Researcher: The target is a gliding motility-associated C-terminal domain-containing protein from Cyclobacteriaceae: MIVRVTDRDGNTLDKFFEISRFRQDINEIEVFNTFTPDGDGMNDTWGVPEIRFYRGARVQVFERSGERVFYTEDPDVRWDGTYQGKELPVGTYYWVLELRETGETRRGMLNLIRK

The starting antibody Fv is: VH: QVQLVQSGAEVKKPGSSVKVSCKASGGSLGDHRYSWVRQAPGQGLEWMGWIMPIIGLTNYAQKFQGRVIITADESSNTAYMELNSLKSEDTAVYYCAKSLGYDDNNPYKPLGGGMDIWGQGTMVTVSS VL: DIVLTQTPLSLPVSLGDQASISCRSSQSLLNYFGYNYLHWYLQKPGQSPKLLIYKASNRASGVPDRFSGSGSGTDFTLKISRVEAEDLGVYFCSQDVNPDSITFGAGTKLELK

A model of the two together, with the target as the first chain:
């Protein structure tokens, strides 16, 4: 959007305004690779709150046999390391972050640790 | 509605390699676990390995570790299995198979495990 | 590796009979999620295997309700309430409770008397 501002002497200035409601580059999202759902009040959940800045983002977590153990499109929903009422074992899980409108995808590992 | 169409039969000499393709149609390759299973003439089924493109994992049966390479090309919607250092014992029909995947339309359906869609099979004959 | 033992290896039937096939596992197939990772396939002559039952008791899409699976842990059964001509072939059980080592039973041939 271009807005032209004119002063009382007739001089003009064109200003360019970029209106953006959502971020575009999925690679800018920070995704943590570890959490400790052991009830100590520290890092007990995992999530990707930055998806609030992206249109149509979703977050999934898979275990290595292919079961999907977590899904959200809500930036405020976090995973506590359970599935169907059961605590999942310590180990490596796999997160997938996708913009559903473009099909752009990032993936990585997620370490679940308990002390 | 997903279909898996495999490449045609091959005749190979011992010591060579074969690469079998498996093209998915009617769905995305990246949604599921894809296994390679072979069947020697008159014999049972033998799992060789799988790939899960969605999470970027590949796994191989111990027997084939070091001889088999399983890959996927999401742009062509095609999975591949390459078996190196062929022996006469490798004469078999080679199948690709898709495991049951996640279904957003039926969240109560159990997921994973079973191979619900199989390719038509590719006969590989290894003879001198 | 988990060994799956199928019995019988050959099952002669007349059309309309009830049939029952057993698959016994050397280790429990019940995983952390509470699922039995035991699956049943039918392979007709000259065809690829076809999934019938997954996770012990769930019928795959398009499989008639005359097929049922039951069992848990190490002992599993596939039943056919009324055998039809299209049911003839070799039945395999398979497990993937450990995704690093997928195995199959030796097969049960369902054939006419």
């Amino acid at each position: 959007m271009i807005v032209r501002v004119t002063d009382r002497d007739g001089n003009t200035l064109d200003k360019f305004f970029e209106i953006s409601r959502f971020r575009q580059d999925i690679n800018e999202i920070e995704v943590f690779n570890t959490f400790t759902p052991d009830g100590d009040g520290m890092n007990d959940t995992w999530g990707v709150p930055e998806i609030r800045f992206y249109r149509g983002a979703r977050v999934q977590v898979f275990e290595r046999s292919g079961e999907r153990v977590f899904y959200t499109e809500d930036p405020d929903v976090r995973w506590d390391g359970t599935y169907q009422g059961k605590e999942l074992p310590v180990g490596t899980y796999y997160w997938v972050l996708e913009l559903r409108e473009t099909g752009e995808t990032r993936r990585g590992m997620l370490n679940l640790i308990r002390k | 509605q997903v279909q898996l169409v495999q490449s045609g039969a091959e005749v190979k000499k011992p010591g060579s390699s074969v690469k079998v393709s498996c093209k998915a149609s009617g769905g995305s390759l990246g949604d599921h676990r894809y296994s390679w299973v072979r069947q020697a003439p008159g014999q049972g089924l033998e799992w060789m390995g799988w790939i899960m493109p969605i999470i970027g994992l590949t796994n191989y049966a111990q027997k084939f570790q070091g001889r088999v390479i399983i890959t996927a090309d999401e742009s062509s919607n095609t999975a591949y299995m390459e078996l190196n250092s062929l022996k006469s014992e490798d004469t078999a029909v080679y199948y690709c198979a898709k495991s049951l995947g996640y279904d957003d339309n039926n969240p109560y359906k159990p997921l994973g495990g079973g191979m619900d869609i199989w390719g038509q099979g590719t006969m590989v004959t290894v003879s001198s | 590796d988990i060994v799956l033992t199928q019995t019988p290896l050959s099952l002669p039937v007349s059309l309309g009979d009830q049939a029952s096939i057993s698959c016994r596992s050397s280790q429990s197939l019940l995983n952390y999620f509470g699922y039995n990772y035991l699956h049943w396939y039918l392979q007709k002559p000259g065809q690829s295997p076809k999934l019938l039952i997954y996770k012990a008791s769930n019928r795959a899409s398009g499989v008639p309700d005359r097929f049922s699976g039951s069992g848990s842990g190490t002992d599993f059964t596939l039943k056919i309430s009324r055998v039809e001509a299209e049911d003839l072939g070799v039945y395999f059980c398979s497990q993937d409770v450990n995704p690093d080592s997928i195995t199959f039973g030796a097969g049960t041939k369902l054939e006419l008397k």

How does it sit?

Modeller: Every structure and outcome here is a computed prediction, not a measurement. HC and LC mark the antibody's heavy and light chains, unprefixed residues are the target's, and numbering is sequential along each chain.

In CDR-H2, HC I54, HC I55 and HC L57 cover a hydrophobic strand surface formed by F62, Y94 and V96. HC R33 hydrogen-bonds to the backbone of S65, in a loop whose E67 meets LC Y37 and LC K55. HC D104 pairs with R58 and R68, while CDR-L1 aromatics reach the loop around Y83 and L88.

Researcher: What happens with HC M52→E and HC L111→R?

Modeller: They are predicted to be strongly deleterious. HC M52 rests against S65 and G66, and HC L111 in CDR-H3 grazes E67, but the new design has no reliable placement. Burying a charge may be costly, though neither substitution can be singled out.

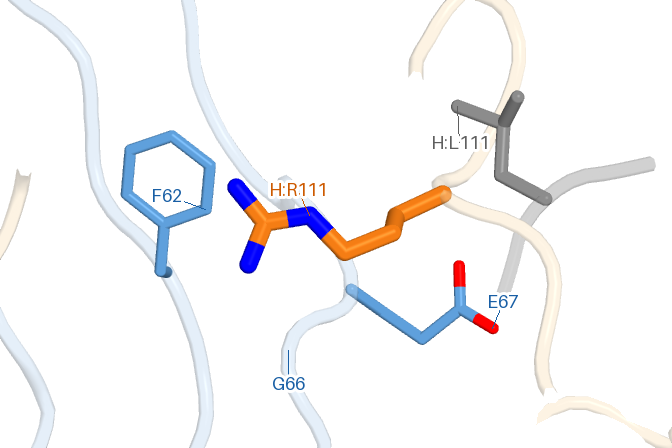
HC L111→R near F62, G66 and E67, with the old side chain gray, the new one orange and target residues blue. Throughout, dashed lines are the polar contacts of just the one model drawn; the text counts only contacts that most of the models share.

Researcher: And HC P53→H with HC I55→Y?

Modeller: That design is expected to be a much weaker binder. HC P53 lies at the edge of R107 and HC I55 against F62 and Y94; afterwards the pose is uncertain. The larger rings may crowd CDR-H2.

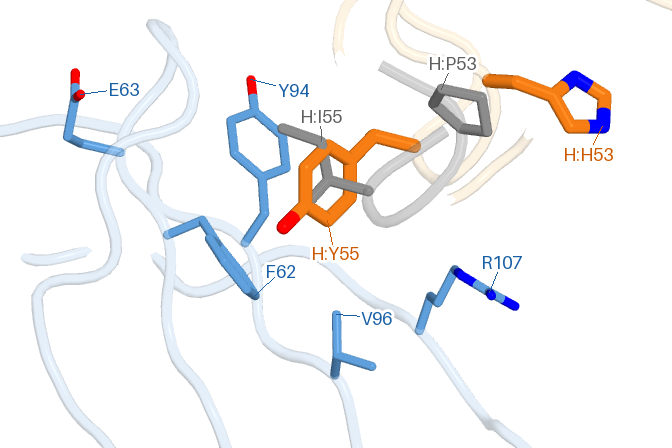
HC P53→H and HC I55→Y with F62, Y94, V96 and R107.

Researcher: What about HC L111→T?

Modeller: It is predicted to be neutral. Threonine turns a marginal contact into hydrogen bonds with E67 and the R68 backbone, which may only repay the cost of displacing water.

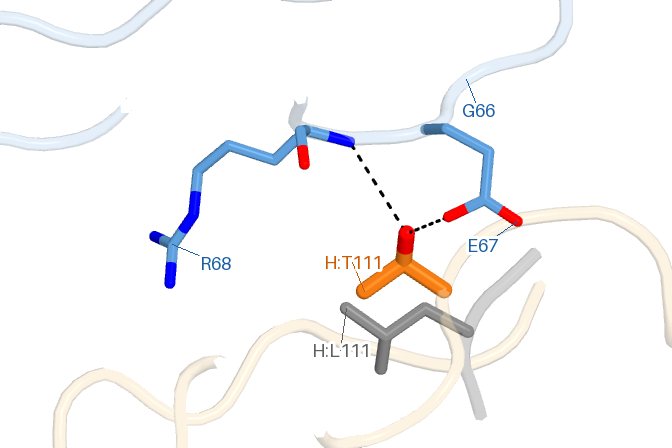
HC L111→T beside G66, E67 and R68.

Researcher: HC P53→S with LC Y37→R?

Modeller: Predicted binding is about the same. The serine's backbone bonds to R107, and arginine turns the hydrogen bond with E67 into a salt bridge. R68 gains a bond to the HC P107 backbone but loses its bridge to HC D104, so the changes may cancel.

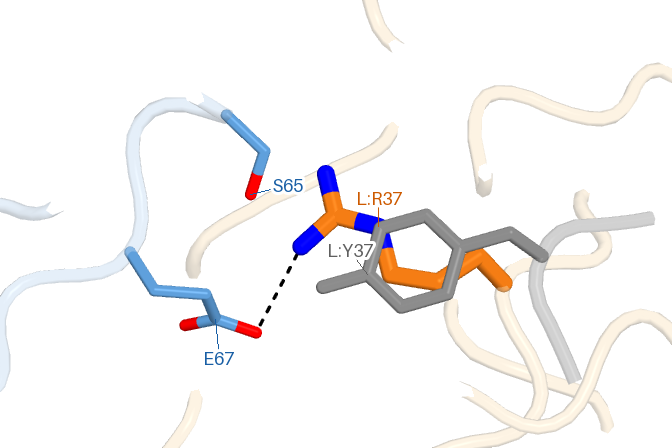
LC Y37→R beside S65 and E67.

Researcher: And HC P53→L alone?

Modeller: This is also predicted to be neutral. The faint R107 contact again becomes a backbone hydrogen bond, which needs no particular side chain.

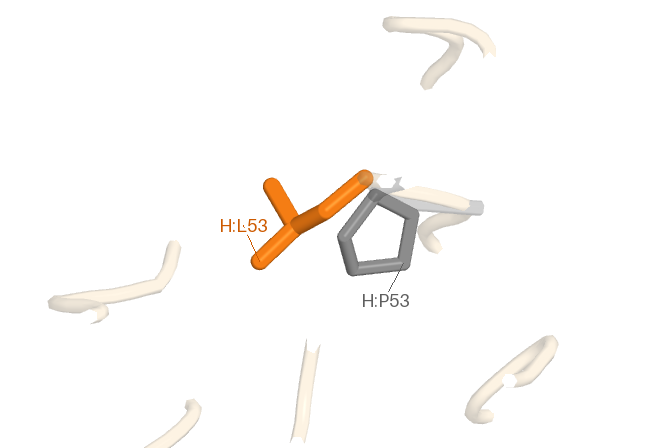
A close view of HC P53→L.

Researcher: What does LC Y35→I do?

Modeller: Little change in binding is expected, so the starting design remains the current lead. Isoleucine cannot keep this CDR-L1 tyrosine's hydrogen bond to Q84, suggesting that bond is dispensable.

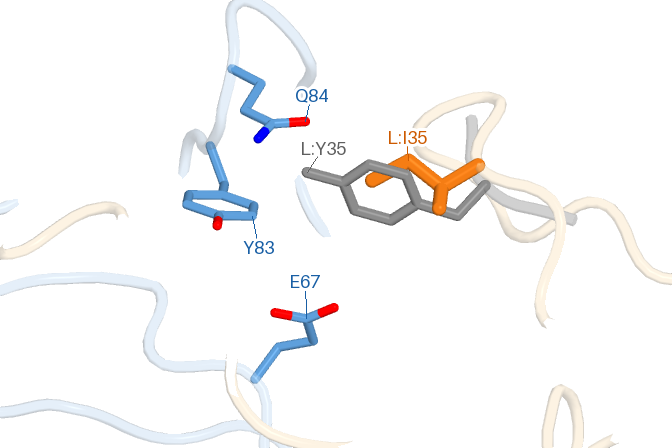
LC Y35→I with E67, Y83 and Q84.

Researcher: How about HC D31→Y with HC L57→I?

Modeller: The pair is predicted to be beneficial, and this design becomes the current lead. In CDR-H1, aspartate has no lasting contact, whereas tyrosine hydrogen-bonds to Q60 and E98 and lies against Q60, F62 and V96. A ring with a hydroxyl suits a hydrophobic patch with a polar rim. HC I57 keeps the Y94 contact, so tyrosine seems the likelier contributor, although this design doesn't isolate it.

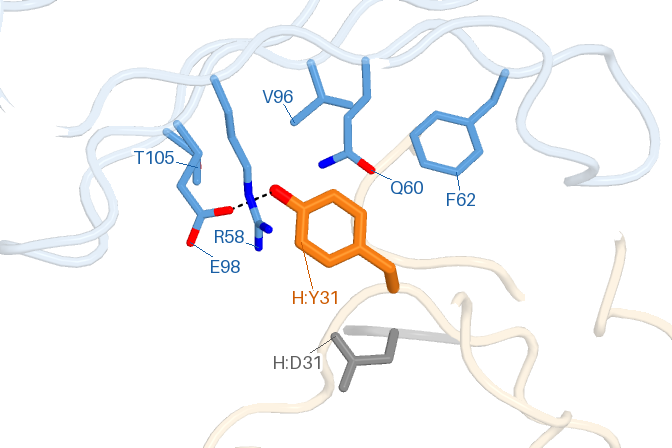
HC D31→Y with Q60, F62, V96 and E98.

Researcher: HC R33→F with LC Y32→F?

Modeller: They are predicted to be strongly deleterious, leaving no dependable pose. Phenylalanine cannot replace arginine's bond to the S65 backbone, and it lacks the hydroxyl that LC Y32 offers the E87 backbone. Either loss could matter.

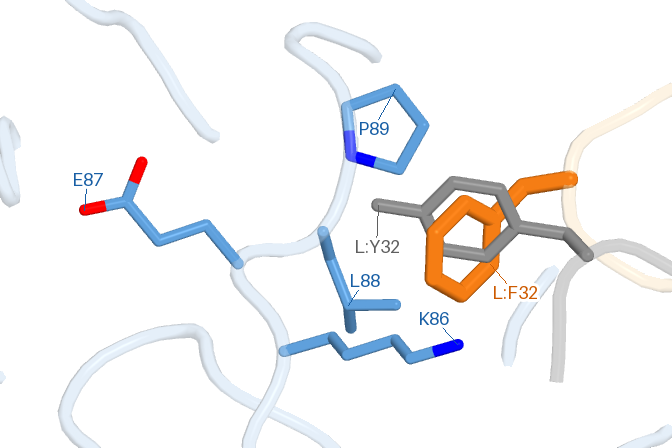
LC Y32→F beside K86, E87, L88 and P89.

Researcher: What about HC I57→A?

Modeller: A weaker binder is expected. Alanine no longer reaches Y94, suggesting that this position needs enough hydrophobic bulk to cover the ring.

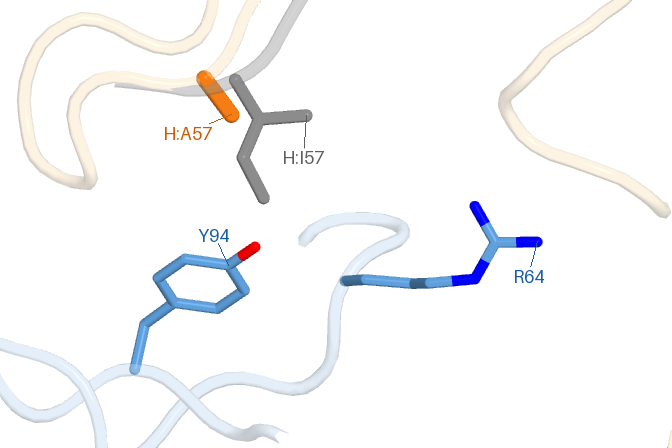
HC I57→A with R64 and Y94.

Researcher: And HC W50→D with HC P107→A?

Modeller: That pair is predicted to be highly deleterious. HC W50's contact with S65 disappears, as do HC P107's contact with Y71 and backbone bond to R68. HC M52 also leaves F62 and G66. Both CDR-H2 and CDR-H3 may lose support.

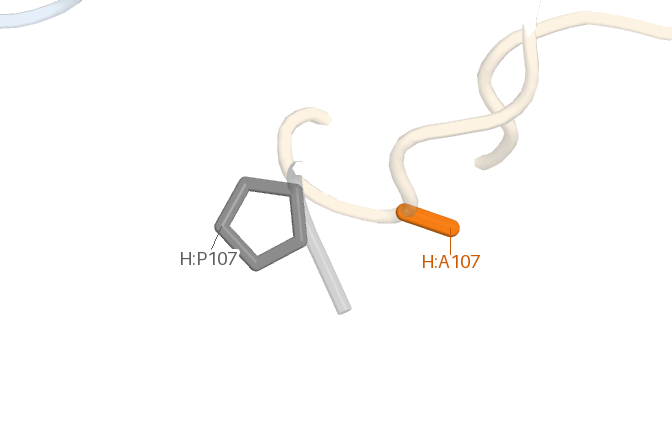
HC P107→A, with the old binder laid onto the new pose.

Researcher: HC W50→E with HC I54→M?

Modeller: This design is expected to be a weaker binder. Glutamate gives up the S65 contact, and methionine shifts from V96 to T105. New contacts form around R64, but HC R33 loses S65 and HC I55 loses Y94. Acids may fit poorly at HC 50, though each comes with another substitution.

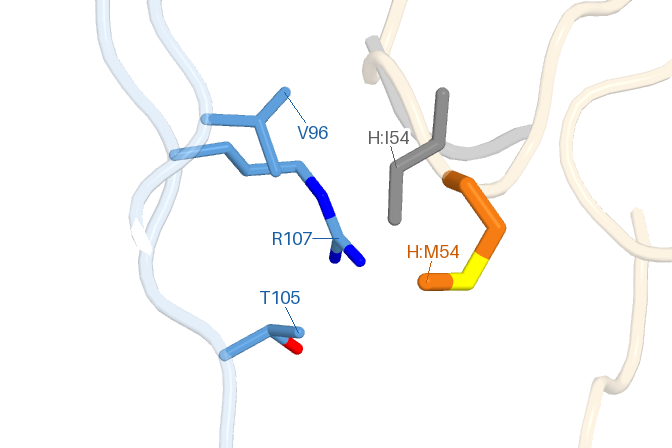
HC I54→M with V96, T105 and R107.

Researcher: What does LC N58→D do?

Modeller: It is predicted to be strongly beneficial and joins the current lead. Neither residue at this CDR-L2 position holds a target contact. Elsewhere, the backbones of HC L111 and HC G112 gain hydrogen bonds to E67, while LC Y35 releases Q84. An indirect adjustment of CDR-H3 is plausible, but the contacts don't show how it arises.

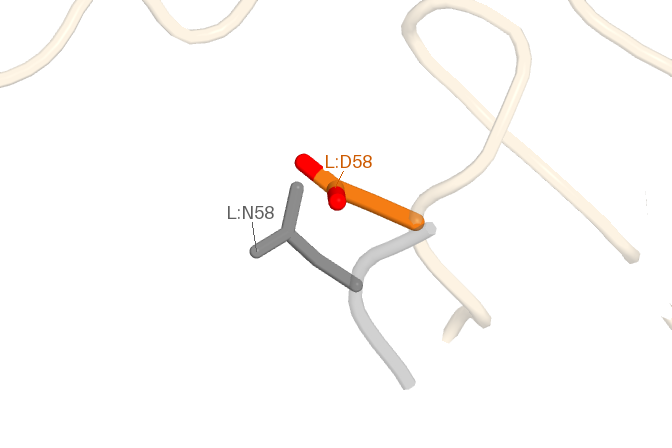
A close view of LC N58→D.

Researcher: And HC P110→L?

Modeller: A much weaker binder is expected. Proline sits against Y83, whereas leucine meets E67, which loses its contact with LC F33. Proline's rigidity may be what keeps this part of CDR-H3 in shape.

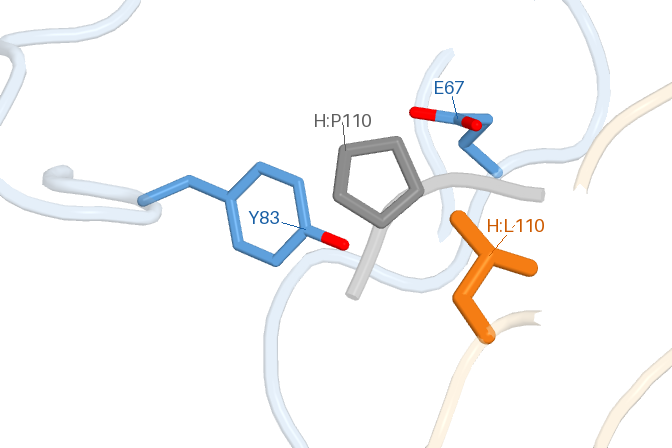
HC P110→L near E67 and Y83, with the old binder laid onto the new pose.

Researcher: How about HC T58→I with LC D96→G?

Modeller: They are predicted to be beneficial, and both enter the current lead. These CDR-H2 and CDR-L3 positions make no persistent target contact before or after. LC F33 gains K86 and loses E63, LC Y35 regains its Q84 bond, and LC Y32 leaves L88 and P89. That exchange doesn't clearly explain the gain.

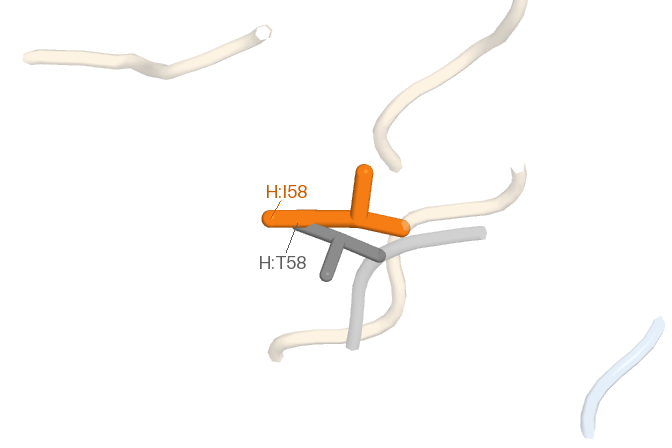
A close view of HC T58→I.

Researcher: What about HC Y31→L?

Modeller: It is predicted to be deleterious. Leucine keeps F62 but loses V96 and the hydrogen bonds to Q60 and E98. This isolates the position and suggests tyrosine offers more than hydrophobicity.

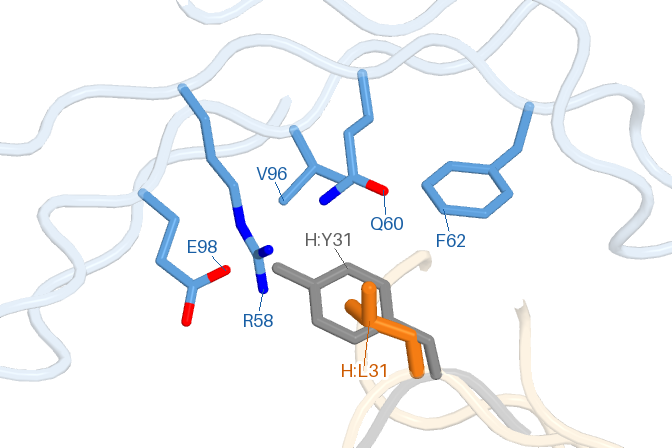
HC Y31→L with Q60, F62, V96 and E98.

Researcher: LC F33→L?

Modeller: That substitution is predicted to be neutral and isn't kept. Leucine still touches Y83, Q84 and K86, while LC Y32 takes over L88, so the ring appears replaceable.

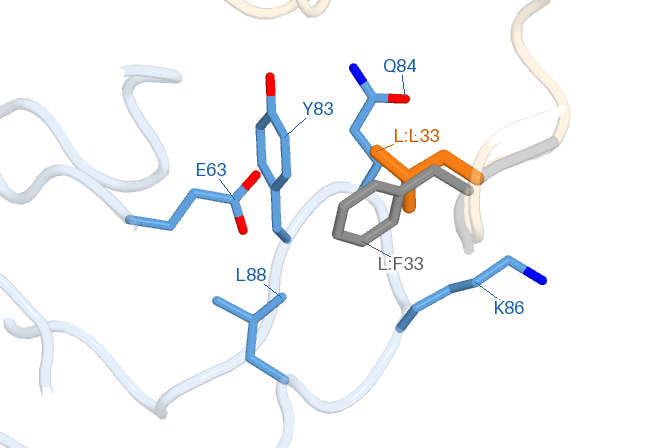
LC F33→L among Y83, Q84, K86 and L88.

Researcher: And HC R33→Y with HC Y108→S?

Modeller: The design is expected to be a far weaker binder. Tyrosine only brushes S65, losing arginine's hydrogen bond. In CDR-H3, serine keeps the backbone bond to Y83 but not to Q84. Both designs replacing HC R33 fare badly, but neither isolates it.

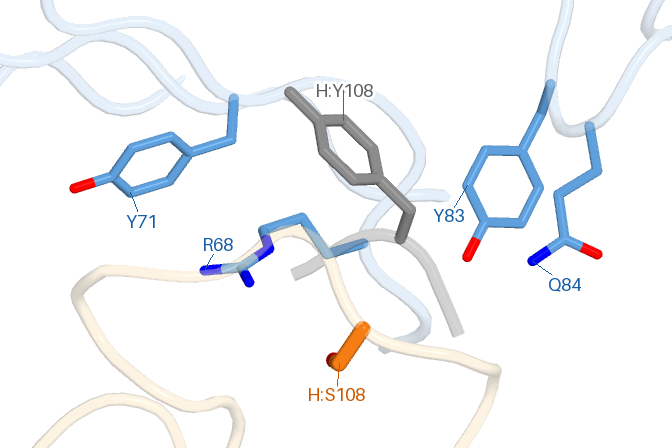
HC Y108→S with R68, Y71, Y83 and Q84.

Researcher: Which design is best overall?

Modeller: The one carrying HC D31→Y, HC L57→I, HC T58→I, LC N58→D and LC D96→G. It has a confidently modelled interface and is expected to be a far stronger binder than the start: VH: QVQLVQSGAEVKKPGSSVKVSCKASGGSLGYHRYSWVRQAPGQGLEWMGWIMPIIGIINYAQKFQGRVIITADESSNTAYMELNSLKSEDTAVYYCAKSLGYDDNNPYKPLGGGMDIWGQGTMVTVSS VL: DIVLTQTPLSLPVSLGDQASISCRSSQSLLNYFGYNYLHWYLQKPGQSPKLLIYKASDRASGVPDRFSGSGSGTDFTLKISRVEAEDLGVYFCSQGVNPDSITFGAGTKLELK

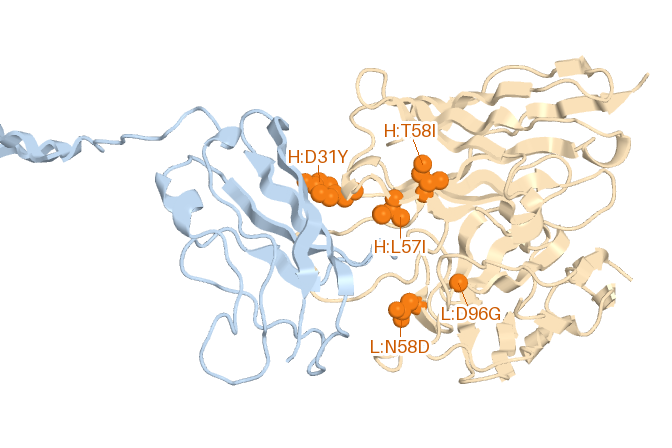
The final complex, with the target pale blue, the binder pale orange and the changed side chains as orange spheres.

Researcher: So what does this target want from a binder?

Modeller: The predictions favor aliphatic side chains at HC 54, HC 55 and HC 57 over F62, Y94 and V96, with tyrosine at HC 31 also reaching Q60 and E98. They favor hydrogen-bond donors around E67, including the CDR-H3 backbone, and proline at HC 110. Paired substitutions suggest, less firmly, keeping HC R33, HC W50 and HC M52 by the S65 loop. Away from direct contact, aspartate at LC 58 is favored, as is HC I58 together with LC G96.

Leucine at LC 33 and isoleucine at LC 35 are tolerated, and an added hydrogen bond need not help. The predictions argue against shrinking HC 57 to alanine or putting leucine at HC 31 or HC 110 and, more tentatively, against acids at HC 50 or HC 52 and aromatic rings at HC 33 or HC 55.